# Swaps in a minibinder against ribonuclease P protein

The target was the ribonuclease P protein component from the Parcubacteria group.

Target sequence: MLKKKYRLTSSSLFQKIFNQGEFKENKFFVVIFMKNDLTHPRFGIVVSAKTFPLAVVRNSLKRKIRAILKNCVSLFKEGFDIVILTKKGVLDKPSLEMEEALNELLVSLS

Starting binder: QEEEEELAEEVFRKVGFSARQRAEWRVMLELLSKEEMRRIIEAPSPEEARRLMEEYLSRYIERVAAQ

Modelled complex:
């Protein structure tokens, strides 16, 4: 489970990220990020009900994403505030492909 | 659907996004309601429209991330 200290929870931080942050994306994810003043990352995970109407699907995607993030948190040497949006393209794809796509984006930050 | 796409395009024009910014932000505008998009379009300036858009997106993400 991803610990609470690694979660973005502040509206003002989200506004700052959207105003000043850098965008990266691939077919499965959009990542918006900026450096923070901590020594560890913070993540906001977005799985839209508009894109994924079934709650069981959204919860499954969130669980998979949190597991990926938990495994990579220690690899960050700098602090970043990161918003991750899940795109429709992830549906019906192997979990490994989703993991590789997210790792591709996260490695490019650090 | 068509109405949402028209509203999103009007938001892009109001805020003054480049073609690259429109591509980057399209997934994010899908998070907004029609009413929120209309309020952004009705903002008195491009700067206020951008601020409202960022505020609405931030509220959405804060709500989702708190869970």
């Amino acid at each position: 489970m991803l610990k609470k200290k690694y979660r973005l929870t502040s509206s003002s931080l989200f506004q700052k990220i959207f105003n000043q942050g850098e965008f990266k994306e691939n077919k499965f994810f959009v990542v918006i990020f900026m450096k923070n003043d901590l020594t560890h990352p913070r993540f906001g995970i977005v799985v839209s009900a508009k894109t994924f109407p079934l709650a069981v699907v959204r919860n499954s995607l969130k669980r998979k994403i949190r597991a990926i993030l938990k495994n990579c948190v220690s690899l960050f040497k700098e602090g970043f505030d990161i918003v991750i949006l899940t795109k429709k393209g992830v549906l019906d794809k192997p979990s490994l492909e989703m993991e590789e796509a997210l790792n591709e984006l996260l490695v490019s930050l650090s | 659907q068509e109405e949402e796409e028209e509203l999103a395009e009007e938001v892009f024009r109001k805020v003054g996004f480049s073609a690259r910014q429109r591509a980057e932000w399209r997934v994010m505008l899908e998070l907004l309601s029609k009413e929120e998009m209309r309020r952004i379009i009705e903002a008195p300036s491009p700067e206020e429209a951008r601020r409202l858009m960022e505020e609405y997106l931030s509220r959405y993400i804060e709500r989702v991330a708190a869970q």

No binding was measured for this document; every structure and outcome is a prediction.

## Helices 2 and 4 around target Phe18

Round 1. After E4A/E24D/M28F/Y60F, the binder showed a predicted loss in affinity relative to the starting design, which remained the baseline. In that design, binder Glu4 formed a salt bridge with target Lys50, Glu24 rested on target Phe23, and Met28 lay against target Phe18, Phe23 and Ile32. Binder Tyr60 skimmed the target from Val46 to Ala49. The variant could not be placed reliably on the target, so the loss could not be traced to any one swap.

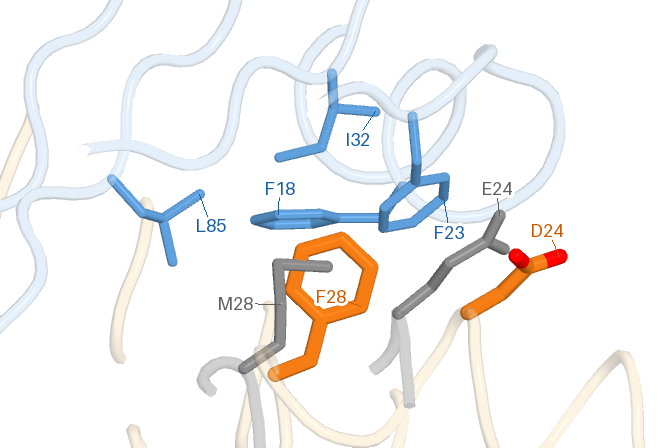
M28F and E24D near target Phe18, Phe23, Ile32 and Leu85, with old side chains in gray, new ones in orange and target residues in blue. Dashes in these pictures mark polar contacts in a single prediction; the text follows the consensus of the predictions, so the two can differ.

Round 2. The E54I mutant was predicted to bind far more avidly than the baseline. On binder helix 4, Glu54 had only brushed target Gln15 and Asn19, whereas Ile54 packed against target Gln15 and Phe18. A hydrocarbon side chain probably suited the aromatic ring better than a carboxylate, which is costly to remove from water. E54I was carried forward.

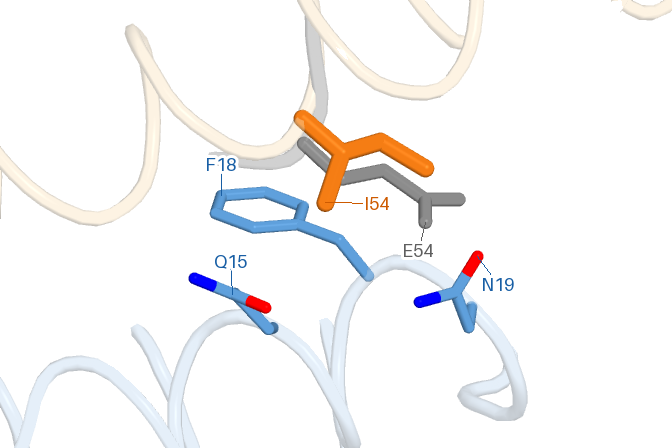
E54I beside target Gln15, Phe18 and Asn19.

Round 3. For V27A, computed affinity was higher than the baseline's. Val27, on binder helix 2, had leaned on target Val30 and Lys87, while Ala27 merely grazed target Val30 and Leu85. Nearby, binder Leu31 gained contact with target Leu85, and binder Met28 lost target Phe23. These contacts did not clearly explain the gain, although the smaller residue may have let the helix settle differently. V27A joined the baseline.

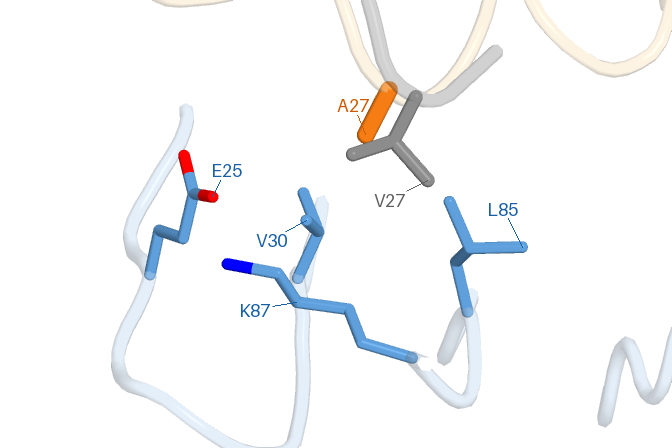
V27A among target Glu25, Val30, Leu85 and Lys87.

Round 4. The E24N/L31M variant was expected to show much weaker binding than the baseline. Binder Asn24 rested on target Phe23 as glutamate had. In the loop after helix 2, Met31 kept target Val46 and Leu85 and added Ser48, while binder Met28 regained target Phe23. The added packing gave no explanation for the loss, and both swaps were dropped.

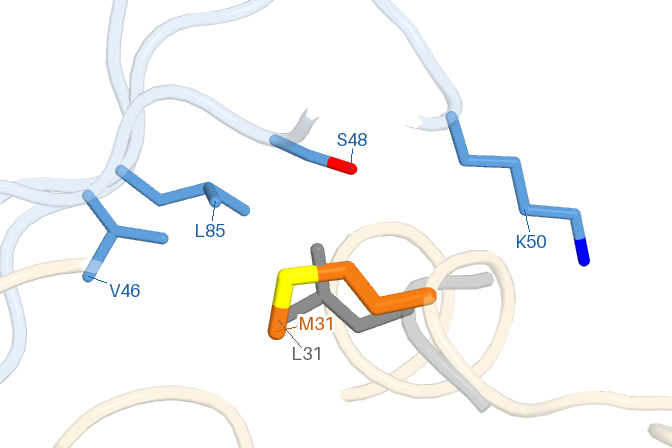
L31M near target Val46, Ser48, Lys50 and Leu85.

Round 5. M28A/E62A was examined, and modelled binding was enhanced. Binder Met28 had reached target Phe18, Ile32 and Leu85; Ala28 kept only Phe18, and binder Leu31 also lost target Leu85. On helix 4, Ala62 covered target Ser11 and Phe14 just as Glu62 had. Alanine favors helices and has no flexible side chain to immobilize, which may have outweighed the lost packing. Neither swap was tested alone, and both were kept.

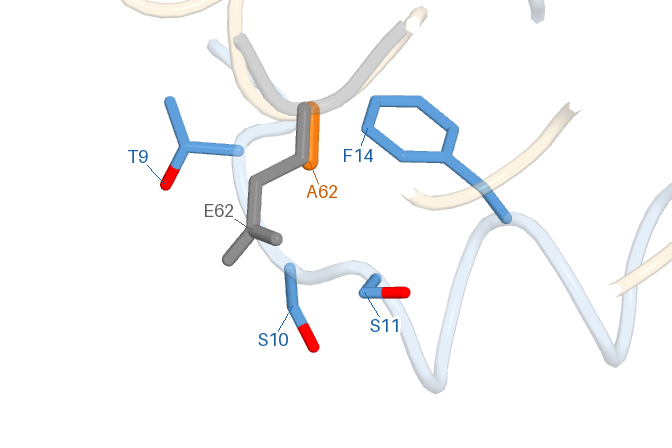
E62A beside target Thr9, Ser10, Ser11 and Phe14.

Round 6. After A27I/E30S/R59L/A62L, predicted affinity was about level with the baseline. Binder Ile27 lay against target Val30, Leu85 and Lys87, and Ser30 preserved the backbone hydrogen bond to target Lys50. Binder residue 59 still hardly reached target Ser11, while Leu62 kept target Phe14 and exchanged Ser11 for Ser10. Binder Arg26 gained a salt bridge with target Glu25 but also approached the like charge of target Lys87. Gains and costs may have cancelled, and the baseline stayed.

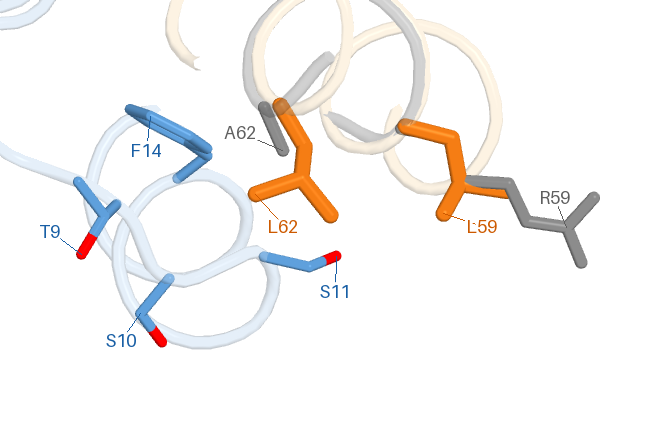
A62L and R59L near target Thr9, Ser10, Ser11 and Phe14.

## The target's Ser48 to Thr51 loop and adjoining strands

Round 7. The E4K/A23G/L31M/Y60M mutant was predicted to bind far less avidly than the baseline. Binder Lys4 gave up the salt bridge with target Lys50, and Met60 lost tyrosine's hydrogen bond to target Ser48. The backbone hydrogen bonds from binder Glu30 and Leu32 to target Lys50 also disappeared. Binder Met31 extended from target Val46 to Ser48 and Leu85, while Gly23 remained at the fringe of target Glu25. Losing the polar hold on the target loop was a plausible cause, though no single swap could be blamed. None was kept.

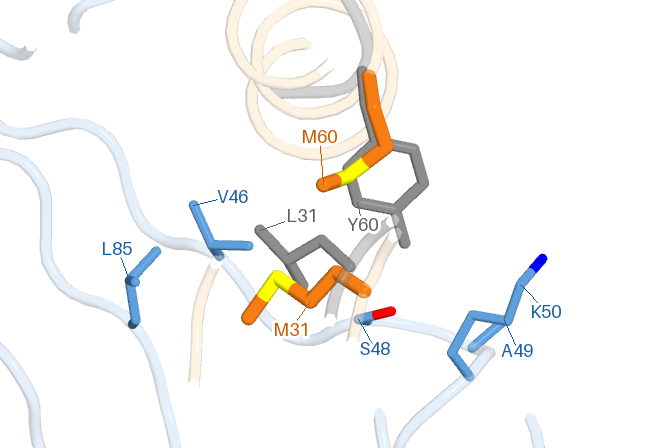
L31M and Y60M near target Val46, Ser48, Ala49, Lys50 and Leu85.

Round 8. For E30P, computed affinity was lower than the baseline's. Binder Pro30 retained the backbone hydrogen bond to target Lys50 and also packed against it, and binder Ala27 gained target Val30. However, binder Tyr60 lost its hydrogen bond to target Ser48. Proline's rigid ring may have strained the end of helix 2 and shifted the fit. The swap was dropped.

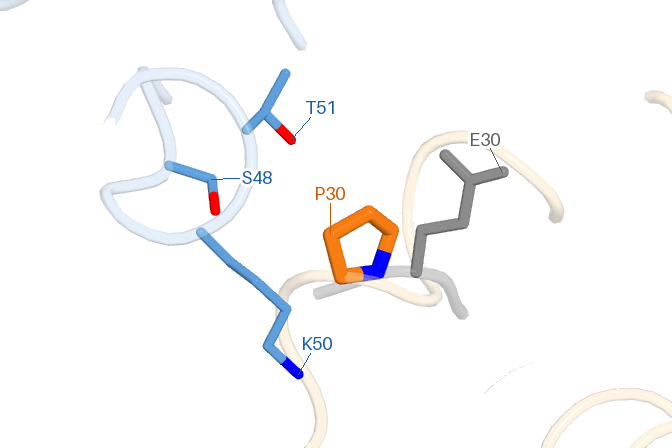
E30P beside target Ser48, Lys50 and Thr51.

Round 9. The A27Q/L31M/E55Q/I61A variant was expected to show stronger binding than the baseline. Unlike alanine, binder Gln27 stretched across target Val30, Leu85 and Lys87, hydrogen bonding to target Thr51 and the backbone of Thr86. Binder Ala61 kept target Phe14 but gave up Phe18 and Val46, while binder Met31 now touched both of those. Gln55 lost the faint contact glutamate had made with target Gln15.

Along the target loop, binder Glu30 exchanged its backbone hydrogen bond to Lys50 for packing. Binder Tyr60 now rested on target Ser48 and hydrogen bonded to the backbone of Ala49 instead. Glutamine's new bonds may have helped, and methionine may have fitted better with a smaller residue at 61, but neither effect was isolated. All four swaps entered the baseline.

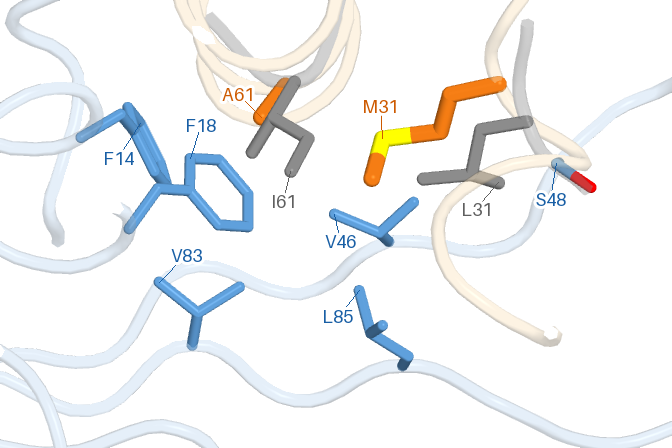
I61A and L31M among target Phe14, Phe18, Val46, Ser48, Val83 and Leu85.

Round 10. E4I/E30D/I54K/A61M was examined, and modelled binding was greatly diminished. Binder Lys54 lost target Gln15 and put a charge back beside Phe18. Binder Met61 spread from target Phe14 onto Phe18, Val46 and Leu85, while Met31 lost target Phe18 and Gln27 lost target Thr51 and Leu85. Binder Ile4 made no lasting contact, and Asp30 traded packing on target Lys50 for a backbone hydrogen bond. Charge at 54 and crowding from 61 were both plausible costs. The baseline was unchanged.

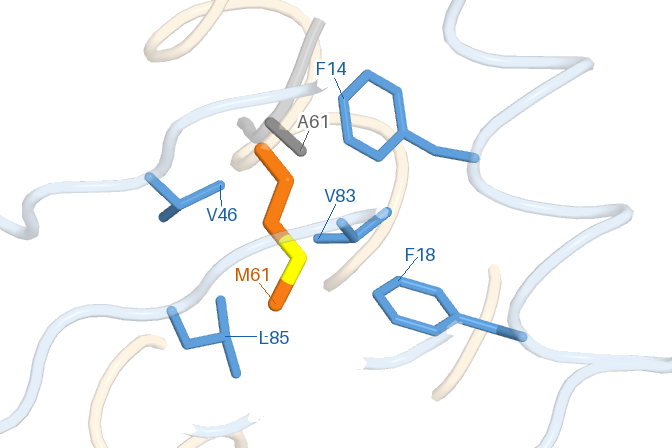
A61M among target Phe14, Phe18, Val46, Val83 and Leu85.

Round 11. After Y60H/A61H, the binder showed a large predicted loss in affinity relative to the baseline. Binder Tyr60 had held target Ser48 and Ala49, and Ala61 had sat against target Phe14. No dependable arrangement of the new complex emerged. Histidine might have been too short at 60, or too bulky and polar at 61. Both swaps were discarded.

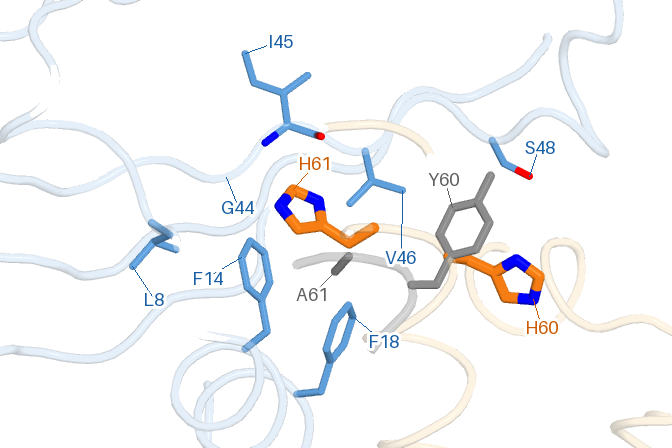
A61H and Y60H near target Leu8, Phe14, Phe18, Val46 and Ser48.

## The rim near target Glu25, Ser11 and Lys50

Round 12. The A23R/R59E mutant was predicted to bind about as avidly as the baseline. Before and after, binder residue 23 only skirted target Glu25, and binder residue 59 only skirted target Ser11. Arg23 formed no salt bridge despite its complementary charge. Both positions seemed too peripheral to matter much, and neither swap was kept.

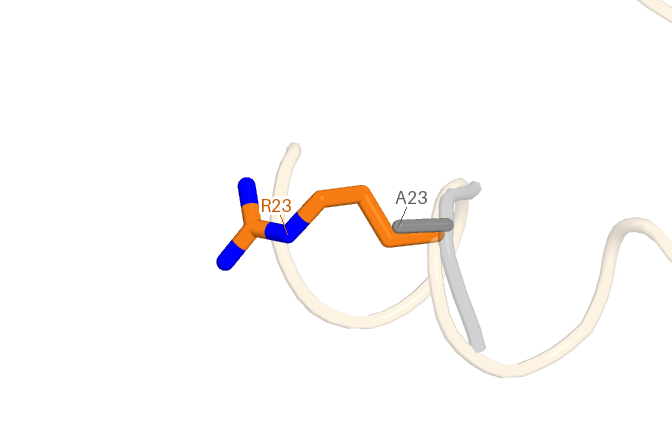
A23R on the binder, with no target residue close enough to be drawn.

Round 13. For E30D, computed affinity was similar to the baseline's. Binder Asp30 stayed against target Lys50 and added a hydrogen bond to target Thr51, which may have done little more than replace one with water. The result suggested that E30D had not driven the loss in round 10. Glu30 was retained.

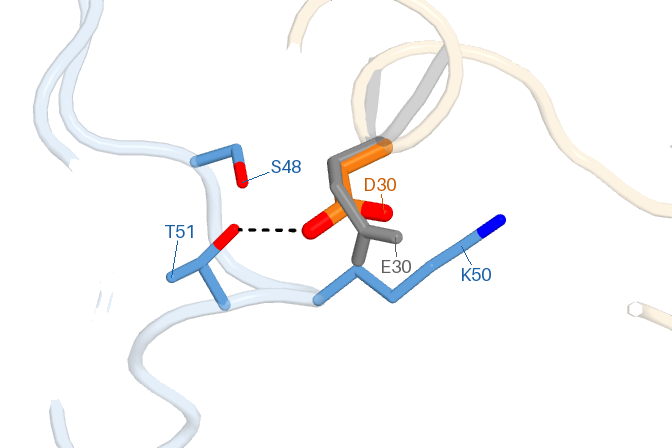
E30D beside target Ser48, Lys50 and Thr51.

## Helix 4 against target Phe14 and Gln15

Round 14. The S58G/V64A variant was expected to show weaker binding than the baseline. Binder Ser58 had nestled against target Phe14 and Gln15 and hydrogen bonded to the Gln15 backbone; glycine left only glancing contacts. Binder Gln27 also lost its hydrogen bonds, and Glu30 its packing on target Lys50. In return, binder Ala64 packed against target Val46 and made a backbone hydrogen bond to target Lys62, both of which valine had scarcely reached. Binder Arg50 also bonded to the backbone of target Asn19. These gains apparently fell short, and the pair was dropped.

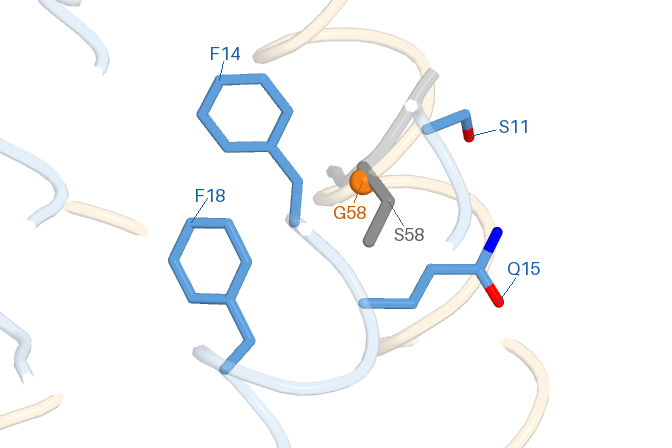
S58G beside target Ser11, Phe14, Gln15 and Phe18.

Round 15. L29M/S58P was examined, and modelled binding was sharply diminished relative to the baseline. Binder Leu29 had only brushed target Lys50, and the variant's position on the target was too uncertain for new contacts to be read. Proline was the likelier cause, since it removes serine's hydroxyl and interrupts helical hydrogen bonding, but it was not tested alone. The baseline stayed.

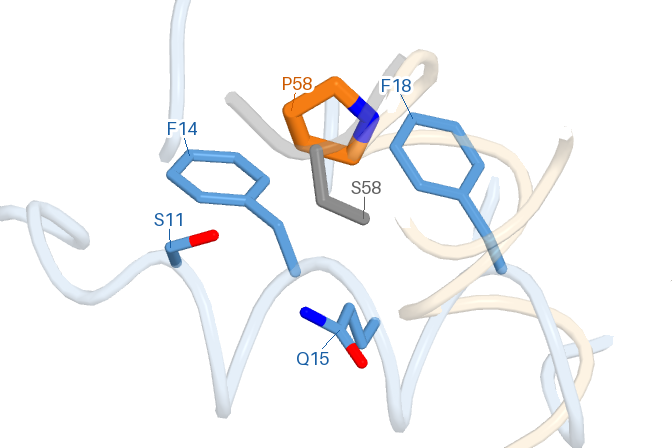
S58P laid onto the earlier design's pose, near target Ser11, Phe14, Gln15 and Phe18.

Round 16. After S58G alone, predicted affinity fell far below the baseline's, and no trustworthy placement was found. Glycine presumably cost both the hold on target Phe14 and Gln15 and some stability in binder helix 4. The milder loss in round 14 suggested that V64A had partly compensated there. Ser58 was retained.

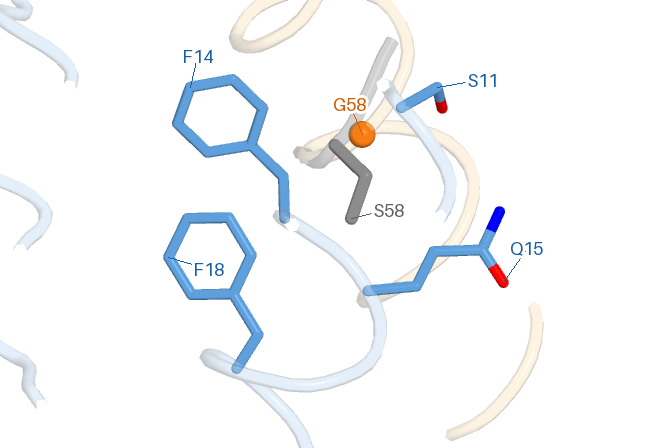
S58G laid onto the earlier design's pose, near target Ser11, Phe14, Gln15 and Phe18.

## The whole interface

The best design came from round 9 and differed from the start by V27Q/M28A/L31M/E54I/E55Q/I61A/E62A. It was predicted to bind far better than the start, with a confidently modelled interface.

Final binder: QEEEEELAEEVFRKVGFSARQRAEWRQALEMLSKEEMRRIIEAPSPEEARRLMIQYLSRYAARVAAQ

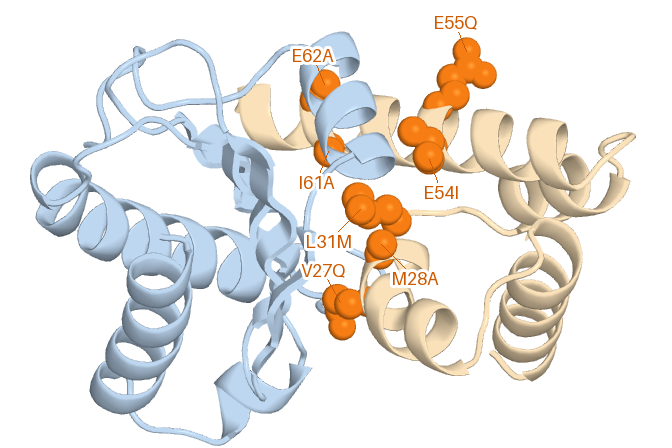
The final complex, with the target in pale blue, the binder in pale orange and side chains that differ from the start as orange spheres.

The predictions favored largely nonpolar cover for the target's aromatic residues. Binder Trp25, Met31, Ile54 and Leu57 surrounded target Phe18, and binder Glu24 and Trp25 covered target Phe23. Isoleucine in place of glutamate at 54 gave the clearest gain from a single swap. Target Phe14 was met by small binder residues: Ser58, Ala61, Ala62 and Ala65. Of these, Ser58, with its hydrogen bond to the target's Gln15 backbone, had the strongest support.

Beside this patch, the favored design held the target's Ser48 to Thr51 loop through binder Gln27, Tyr60 and the backbone of Leu32. Gln27, Ala28, Met31, Ala61 and Ala62 succeeded only in combinations, and Met31 also appeared in two large predicted losses while Ile61 was present. Changes at binder positions 23 and 59, and aspartate at 30, brought no predicted gain.

The predictions disfavored glycine at binder position 58 and proline at 30. Less directly, they argued against proline at 58, lysine at 54, bulky replacements for Ala61 and the removal of Tyr60. Extra contact alone was a poor guide, since several variants touched more of the target yet were predicted to bind less well.